# A minibinder against heme oxygenase

One tyrosine on the heme oxygenase of Prosthecomicrobium hirschii lies where two helices of our starting binder meet, within reach of both. We follow this 65-residue minibinder as it is mutated, each trial building on the current lead, the best design so far. Nothing here is measured: the structures are models, and the binding effects are predicted from them.

Target: MSDPVTYMRYLRMMLAFRASIDPHLARLHPLDAGLEPVLLLSELRLDCADLGSDPQIFAMAWNSPTTRSGQLGMMYVLEGSALGAHVLMAQAEQLGMTATRGARHLARQIADRTRWPAFLRVLEASEPFSLNEAVDAAVCLFDVAISSAGTESHGE

Starting binder: MKKLYKVLKRFGKKKKKYDKKNMTRAQKIAYLAALSLGMIDEDDPEYVYEPHELFYAIFEYYSKK

Folding the sequences together gives this model.
């Protein structure tokens, strides 16, 4: 995402994705007191507004996980996706974005580097564990991301 | 085969294949999710994908359209 147009499209796709899932995340019981799902929707709205975007977003349907193993699969996607935010933040800074303008959501994602190792310890130690439930939840969440990204692409 | 496979293959060029018998739960989720989404085939070389590679391949692909 090396130019302002591509960055704006990324923001809109990410906003649509988080608009679909964040309200459900806010109601989930966290896996651990230190692993509350990170909510990004407010930051993404402000980031879009900084770039003059008028976010008109339909939330996609999402079957949020109902089991601990499903929640682990969901959190794998969410916490794992934050690993790339350091690279994206550097790219956004090249475009003039900052932690307080245009890239608040990225700054939020990189704020706590202890989350990923802590999540991995929970994932690998959790018993009982259903791999199928974790995979199904991860696939479901990726499907929401694909649908959200595809809908914004059609907005051209 | 989805067009996203080409994007994932670009990320995977830096990675070595890993033994399916020695996968962590995180690696199993990554592999099985990618397989289920049609991003890889069962016969493809098993690349070590970082979790963010699967996620941002989606947005990178669509952001170029």
């Amino acid at each position: 995402m090396s130019d302002p147009v591509t960055y704006m499209r990324y923001l809109r796709m990410m906003l649509a994705f988080r608009a679909s899932i964040d309200p459900h995340l806010a109601r989930l019981h966290p896996l651990d007191a230190g692993l509350e799902p990170v909510l990004l929707l407010s930051e993404l709205r402000l980031d879009c507004a900084d770039l003059g975007s008028d976010p008109q977003i339909f939330a996609m349907a999402w079957n949020s996980p109902t089991t601990r193993s499903g929640q682990l699969g969901m959190m794998y996607v969410l916490e794992g996706s934050a690993l790339g935010a350091h690279v994206l933040m550097a790219q956004a800074e090249q475009l003039g974005m900052t932690a307080t303008r245009g890239a608040r959501h990225l700054a939020r994602q990189i704020a706590d580097r202890t989350r990923w190792p802590a999540f991995l310890r929970v994932l690998e130690a959790s018993e009982p564990f259903s791999l199928n439930e974790a995979v199904d939840a991860a696939v479901c969440l990726f499907d929401v991301a694909i649908s959200s990204a595809g809908t914004e692409s059609h907005g051209e | 085969m989805k067009k996203l496979y080409k994007v994932l293959k670009r990320f995977g060029k830096k990675k070595k294949k890993y033994d399916k018998k020695n996968m962590t739960r995180a690696q199993k989720i990554a592999y099985l999710a990618a397989l289920s989404l049609g991003m890889i085939d069962e016969d493809d070389p098993e690349y070590v994908y970082e979790p963010h590679e699967l996620f941002y391949a989606i947005f990178e692909y669509y952001s170029k359209k």

That tyrosine is the target's Y76. The binder's second helix runs past it and along target L123 to F142. The third helix reaches from Y76 across F142 to M13 and A149. Every mutation is in the binder.

## The two contact helices

Trial 1 is I29->N + Y62->R + K64->L, and the predicted effect is strongly negative. Binder I29 normally rests against target Y76, L123 and A134, and Y62 against M13, A149, G150 and S153, while K64 only grazes the target. Losing two packing side chains is a plausible cause, but the model cannot place this variant reliably, so its contacts are unknown.

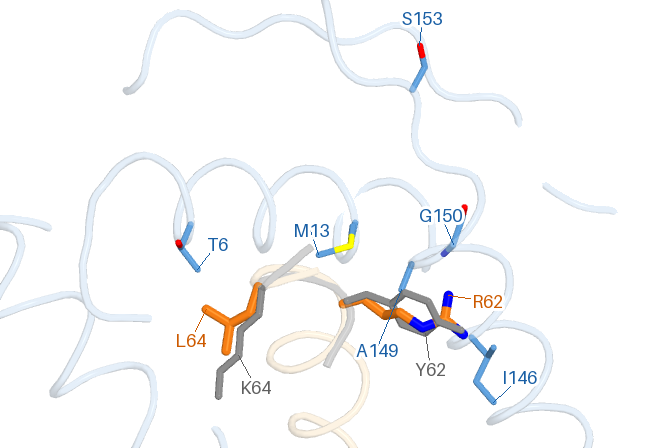
Y62->R + K64->L near target M13, A149 and S153, with old side chains gray, new ones orange and target residues blue. These views use one predicted model apiece and draw its polar contacts as dashes; some don't hold up in repeat predictions, and the text doesn't count them.

With T24->S + R25->K in trial 2, predicted affinity holds steady. Lysine reproduces the arginine's hydrogen bonds to the backbone of target L123, E124 and S126, and its salt bridge with E127. Either long, positive side chain seems to serve, and position 24 stays peripheral.

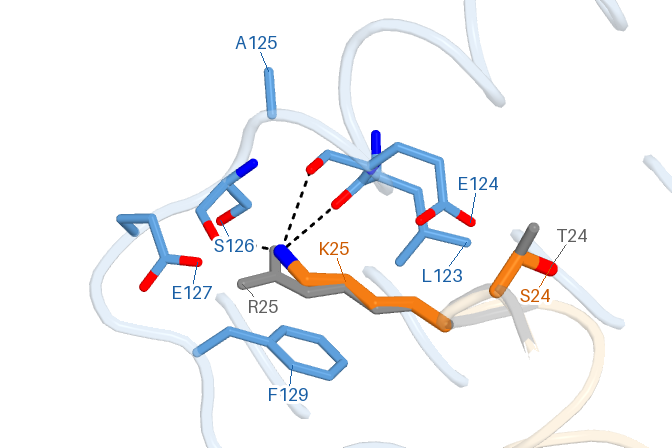
T24->S + R25->K beside target L123, E124, S126 and E127.

Trial 3, L37->I + S63->Q, also has a neutral predicted effect. Isoleucine keeps the contacts with target V139 and F142 and adds I146. Glutamine reaches further than serine, touching target M13 and hydrogen bonding to the backbone of T6. The extra contacts bring no evident gain.

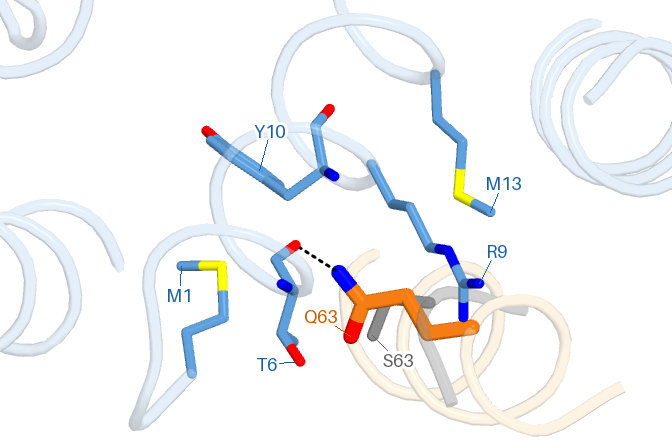
S63->Q with target T6, R9 and M13.

In trial 4, I29->Q + L32->N, predicted affinity decreases sharply. The binder adopts a different pose: Q29 lies against target I146, and N32 has no stable partner where leucine met L131 and V135. Polar amides probably suit this greasy patch poorly.

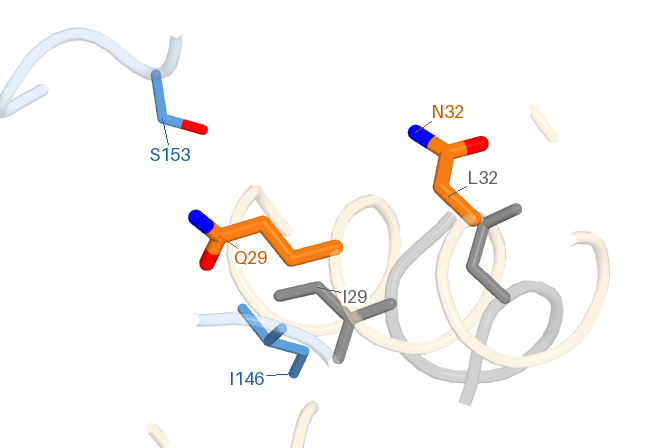
I29->Q + L32->N with target I146 and S153, the old binder overlaid on the new pose.

Trial 5 brings T24->L + L32->M + Y62->I, with a negative predicted effect. Binder L24 gains contact with target E124, but M32 loses L131, and I62 keeps only A149 of the tyrosine's four partners. Simply staying hydrophobic at 32 and 62 may not be enough.

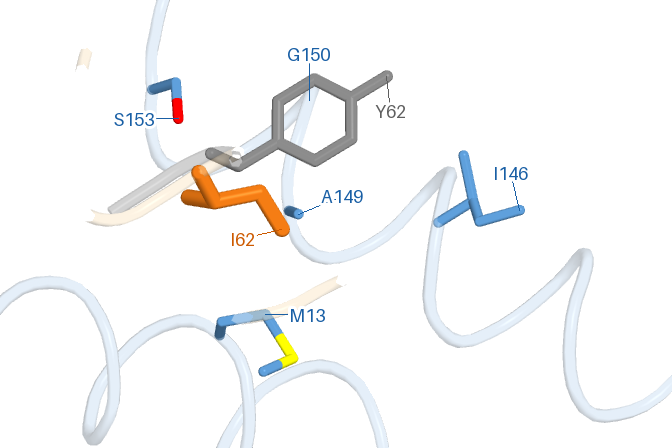
Y62->I near target M13, A149, G150 and S153.

For trial 6, H52->Y + F59->N + K64->M, predicted affinity is essentially unchanged. Tyrosine takes over the histidine's place against target S81, L83 and G84, and M64 makes no lasting contact. Binder N59 keeps target Y10 and M13 but gives up M14 and A149, so the phenylalanine looks dispensable.

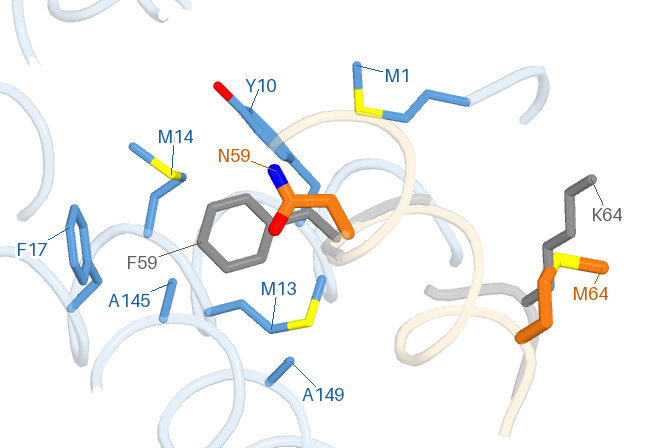
F59->N + K64->M near target Y10, M13, M14 and A149.

## Around the target's Y76

Trial 7 pairs I29->V + S63->D, and the predicted effect is neutral. The smaller valine retains only target Y76, while aspartate forms a salt bridge with target R9. The changes could offset each other, or both could matter little.

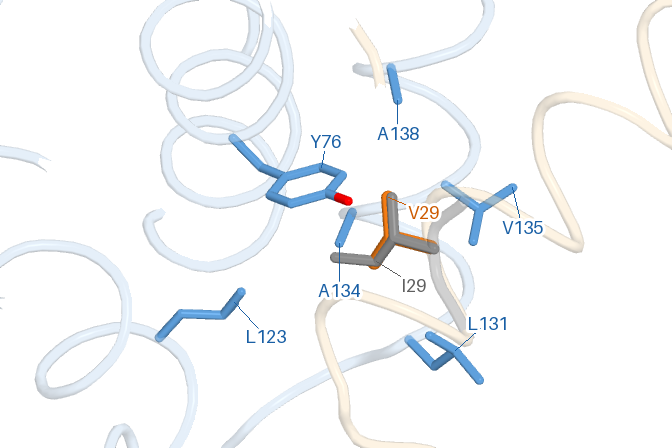
I29->V among target Y76, L123 and A134.

In trial 8, A26->G + K65->Q, predicted affinity increases, and this becomes the current lead. Binder A26 leaned on target Y76. Glycine instead makes a backbone hydrogen bond to it and keeps the one to E124, perhaps because removing a methyl group allows a closer approach. Binder Q65 loses the lysine's backbone bond to target R9, but also removes a positive charge near that arginine. Either mutation could be responsible.

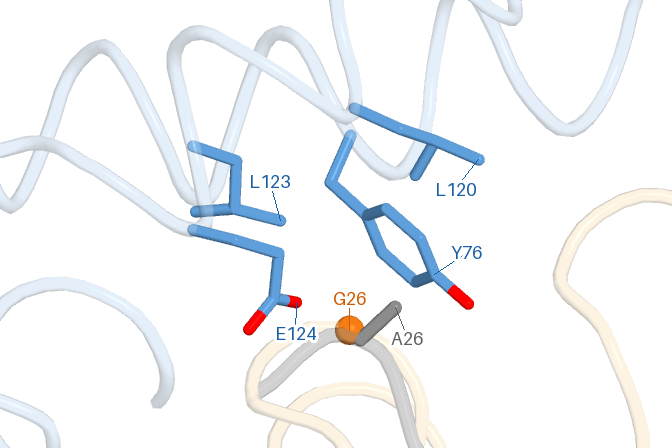
A26->G beside target Y76, L123 and E124.

Trial 9, I29->V + Y56->M, leaves predicted affinity about level. Valine now touches only target A134, and methionine replaces tyrosine against L88. With a second partner mutation giving the same result, valine appears tolerable at 29.

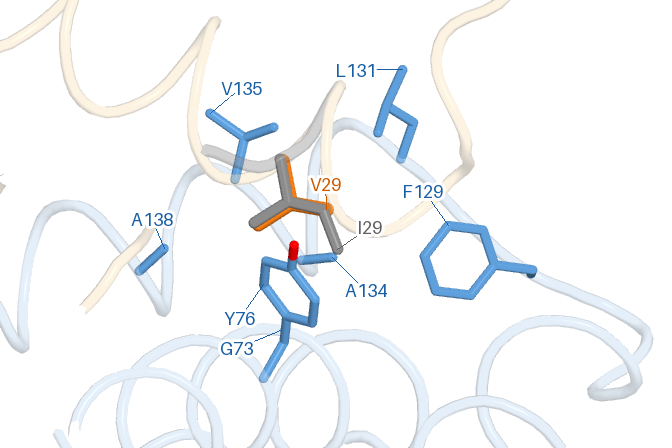
I29->V near target Y76, L131 and A134.

The predicted effect of trial 10, L32->I + A33->G + Y62->F, is negative. Phenylalanine preserves all four of the tyrosine's contacts, but I32 loses target L131, and G33 retreats from A138 and F142, which alanine only skimmed. That points toward the second helix, although the missing hydroxyl at 62 cannot be excluded.

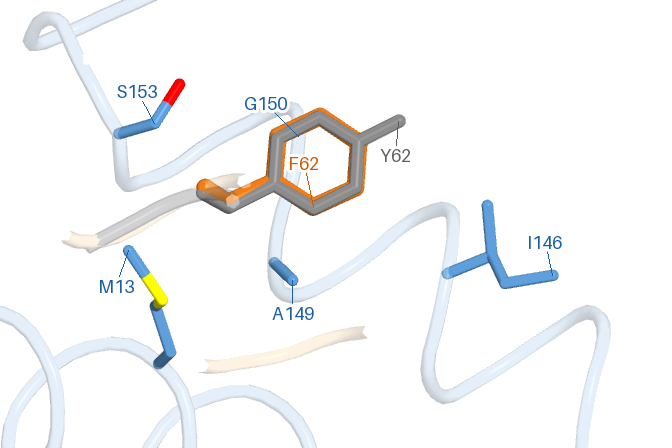
Y62->F against target M13, A149, G150 and S153.

With E50->R + P51->D in trial 11, predicted affinity decreases. Binder P51 fits against target Y76, V77 and G80, whereas aspartate keeps only Y76, and R50 finds no steady partner. A charge probably sits badly where the proline ring covered a largely nonpolar surface.

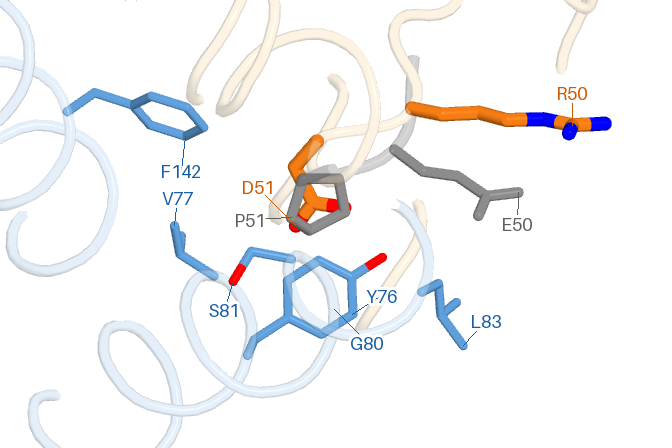
E50->R + P51->D near target Y76, V77, G80 and L83.

## The target's F142 and the flanking patches

Trial 12 is F11->I + A30->M + F55->M. The predicted effect is positive, and the current lead now carries all three. Where A30 hardly reached target Y76, methionine spans Y76 and F142, plausibly filling space between the rings. Binder M55 keeps target F17, S81, F142 and A145 but loses V77, and position 11 stays off the interface. The gain comes despite G26 losing both backbone bonds to the target. M30 is the likeliest contributor, though it is not tested alone.

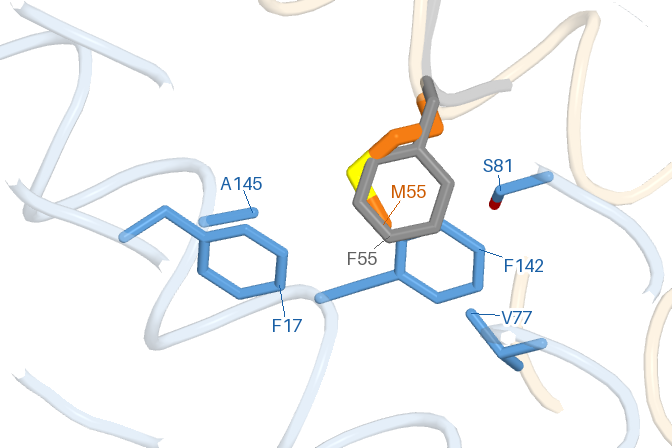
F55->M among target F17, V77, S81, F142 and A145.

In trial 13, F59->I + S63->L, predicted affinity shows little change. Isoleucine keeps only target Y10 of the phenylalanine's broad footprint, while L63 spreads over T6, R9, Y10 and M13. One position may be making up for the other.

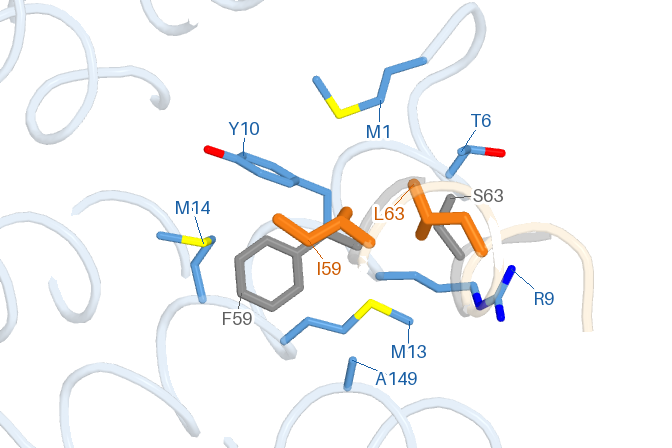
F59->I + S63->L near target T6, R9, Y10 and M13.

Trial 14, L32->E + A33->N, decreases predicted affinity. Binder N33 gains contacts with target A138, V139 and F142, including a hydrogen bond to the V139 backbone. However, E32 loses target L131 and L37 loses V139. The new bond apparently cannot repay putting polar groups on this hydrophobic face.

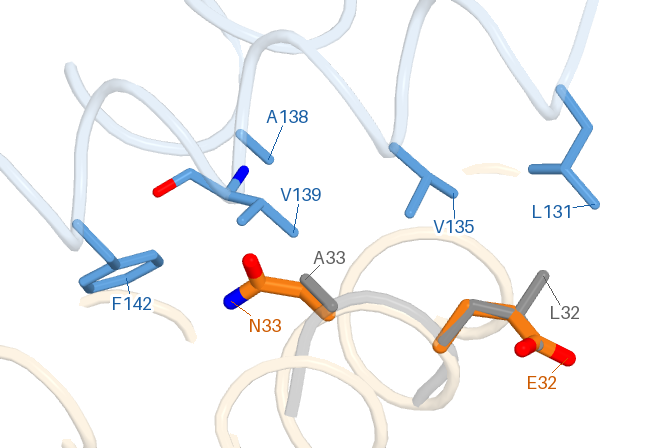
L32->E + A33->N along target L131, V135, V139 and F142.

For R25->N + M30->F + A33->M, trial 15, the predicted effect is large and negative. The short, neutral N25 loses the salt bridge with target E127 and its side-chain bonds to the E124 and S126 backbone. Binder F30 touches target Y76 but misses F142. Binder M33 reaches target A138, V139 and F142, seemingly crowding L37 off V139. All three could contribute.

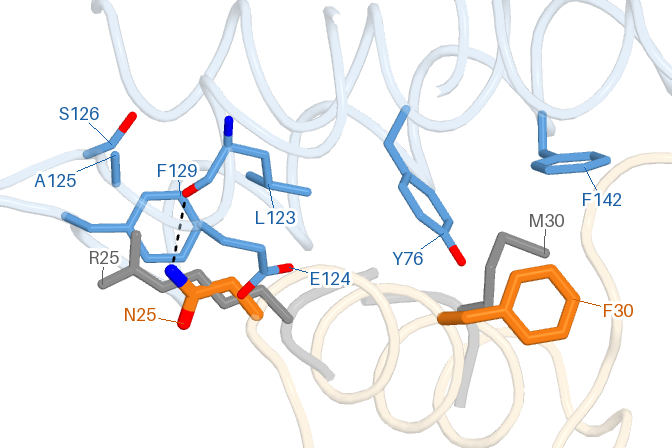
R25->N + M30->F near target Y76, E124, S126 and F142.

Trial 16 combines L37->I + F59->Y + Y62->L, and predicted affinity decreases. Binder I37 keeps target V139 and F142, Y59 retains only Y10 and M13, and L62 only A149. Since I37 and reduced contact at 59 appear in neutral trials, losing the ring at 62 is the main suspect.

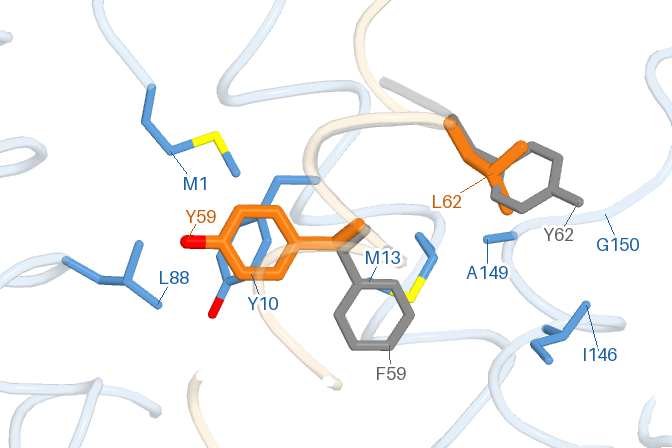
F59->Y + Y62->L near target Y10, M13, A149 and G150.

## The interface as a whole

The best design comes from trial 12 and carries F11->I + A26->G + A30->M + F55->M + K65->Q. Its predicted affinity exceeds that of the starting binder, and its interface is modelled with confidence.

Final binder: MKKLYKVLKRIGKKKKKYDKKNMTRGQKIMYLAALSLGMIDEDDPEYVYEPHELMYAIFEYYSKQ

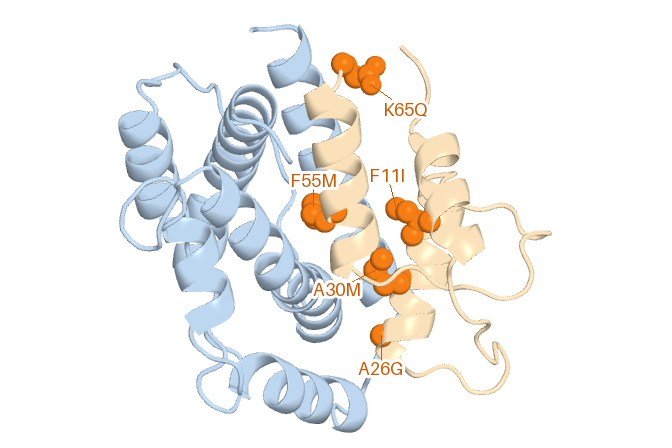
The final complex, with the target pale blue, the binder pale orange and side chains that differ from the start as orange spheres.

What does this target want? Because the mutations come in groups, each preference is an inference. The predictions favor arginine or lysine at binder position 25, addressing the target's L123 to E127 stretch. They favor isoleucine or valine at 29, and leucine at 32, the only residue tried there that reaches target L131 as well as V135. Methionine at 30 bridges target Y76 and F142, and the best design combines it with glycine at 26 and methionine at 55. Alanine at 33, proline at 51 and tyrosine at 62 are worth keeping, as every trial replacing one lowers predicted affinity.

Binder position 37 accepts leucine or isoleucine, and 52, 56, 59 and 63 appear more permissive. The predictions argue against polar residues at 29 and 32, a negative charge at 51, a short neutral residue at 25, and trading the ring at 62 for an aliphatic side chain.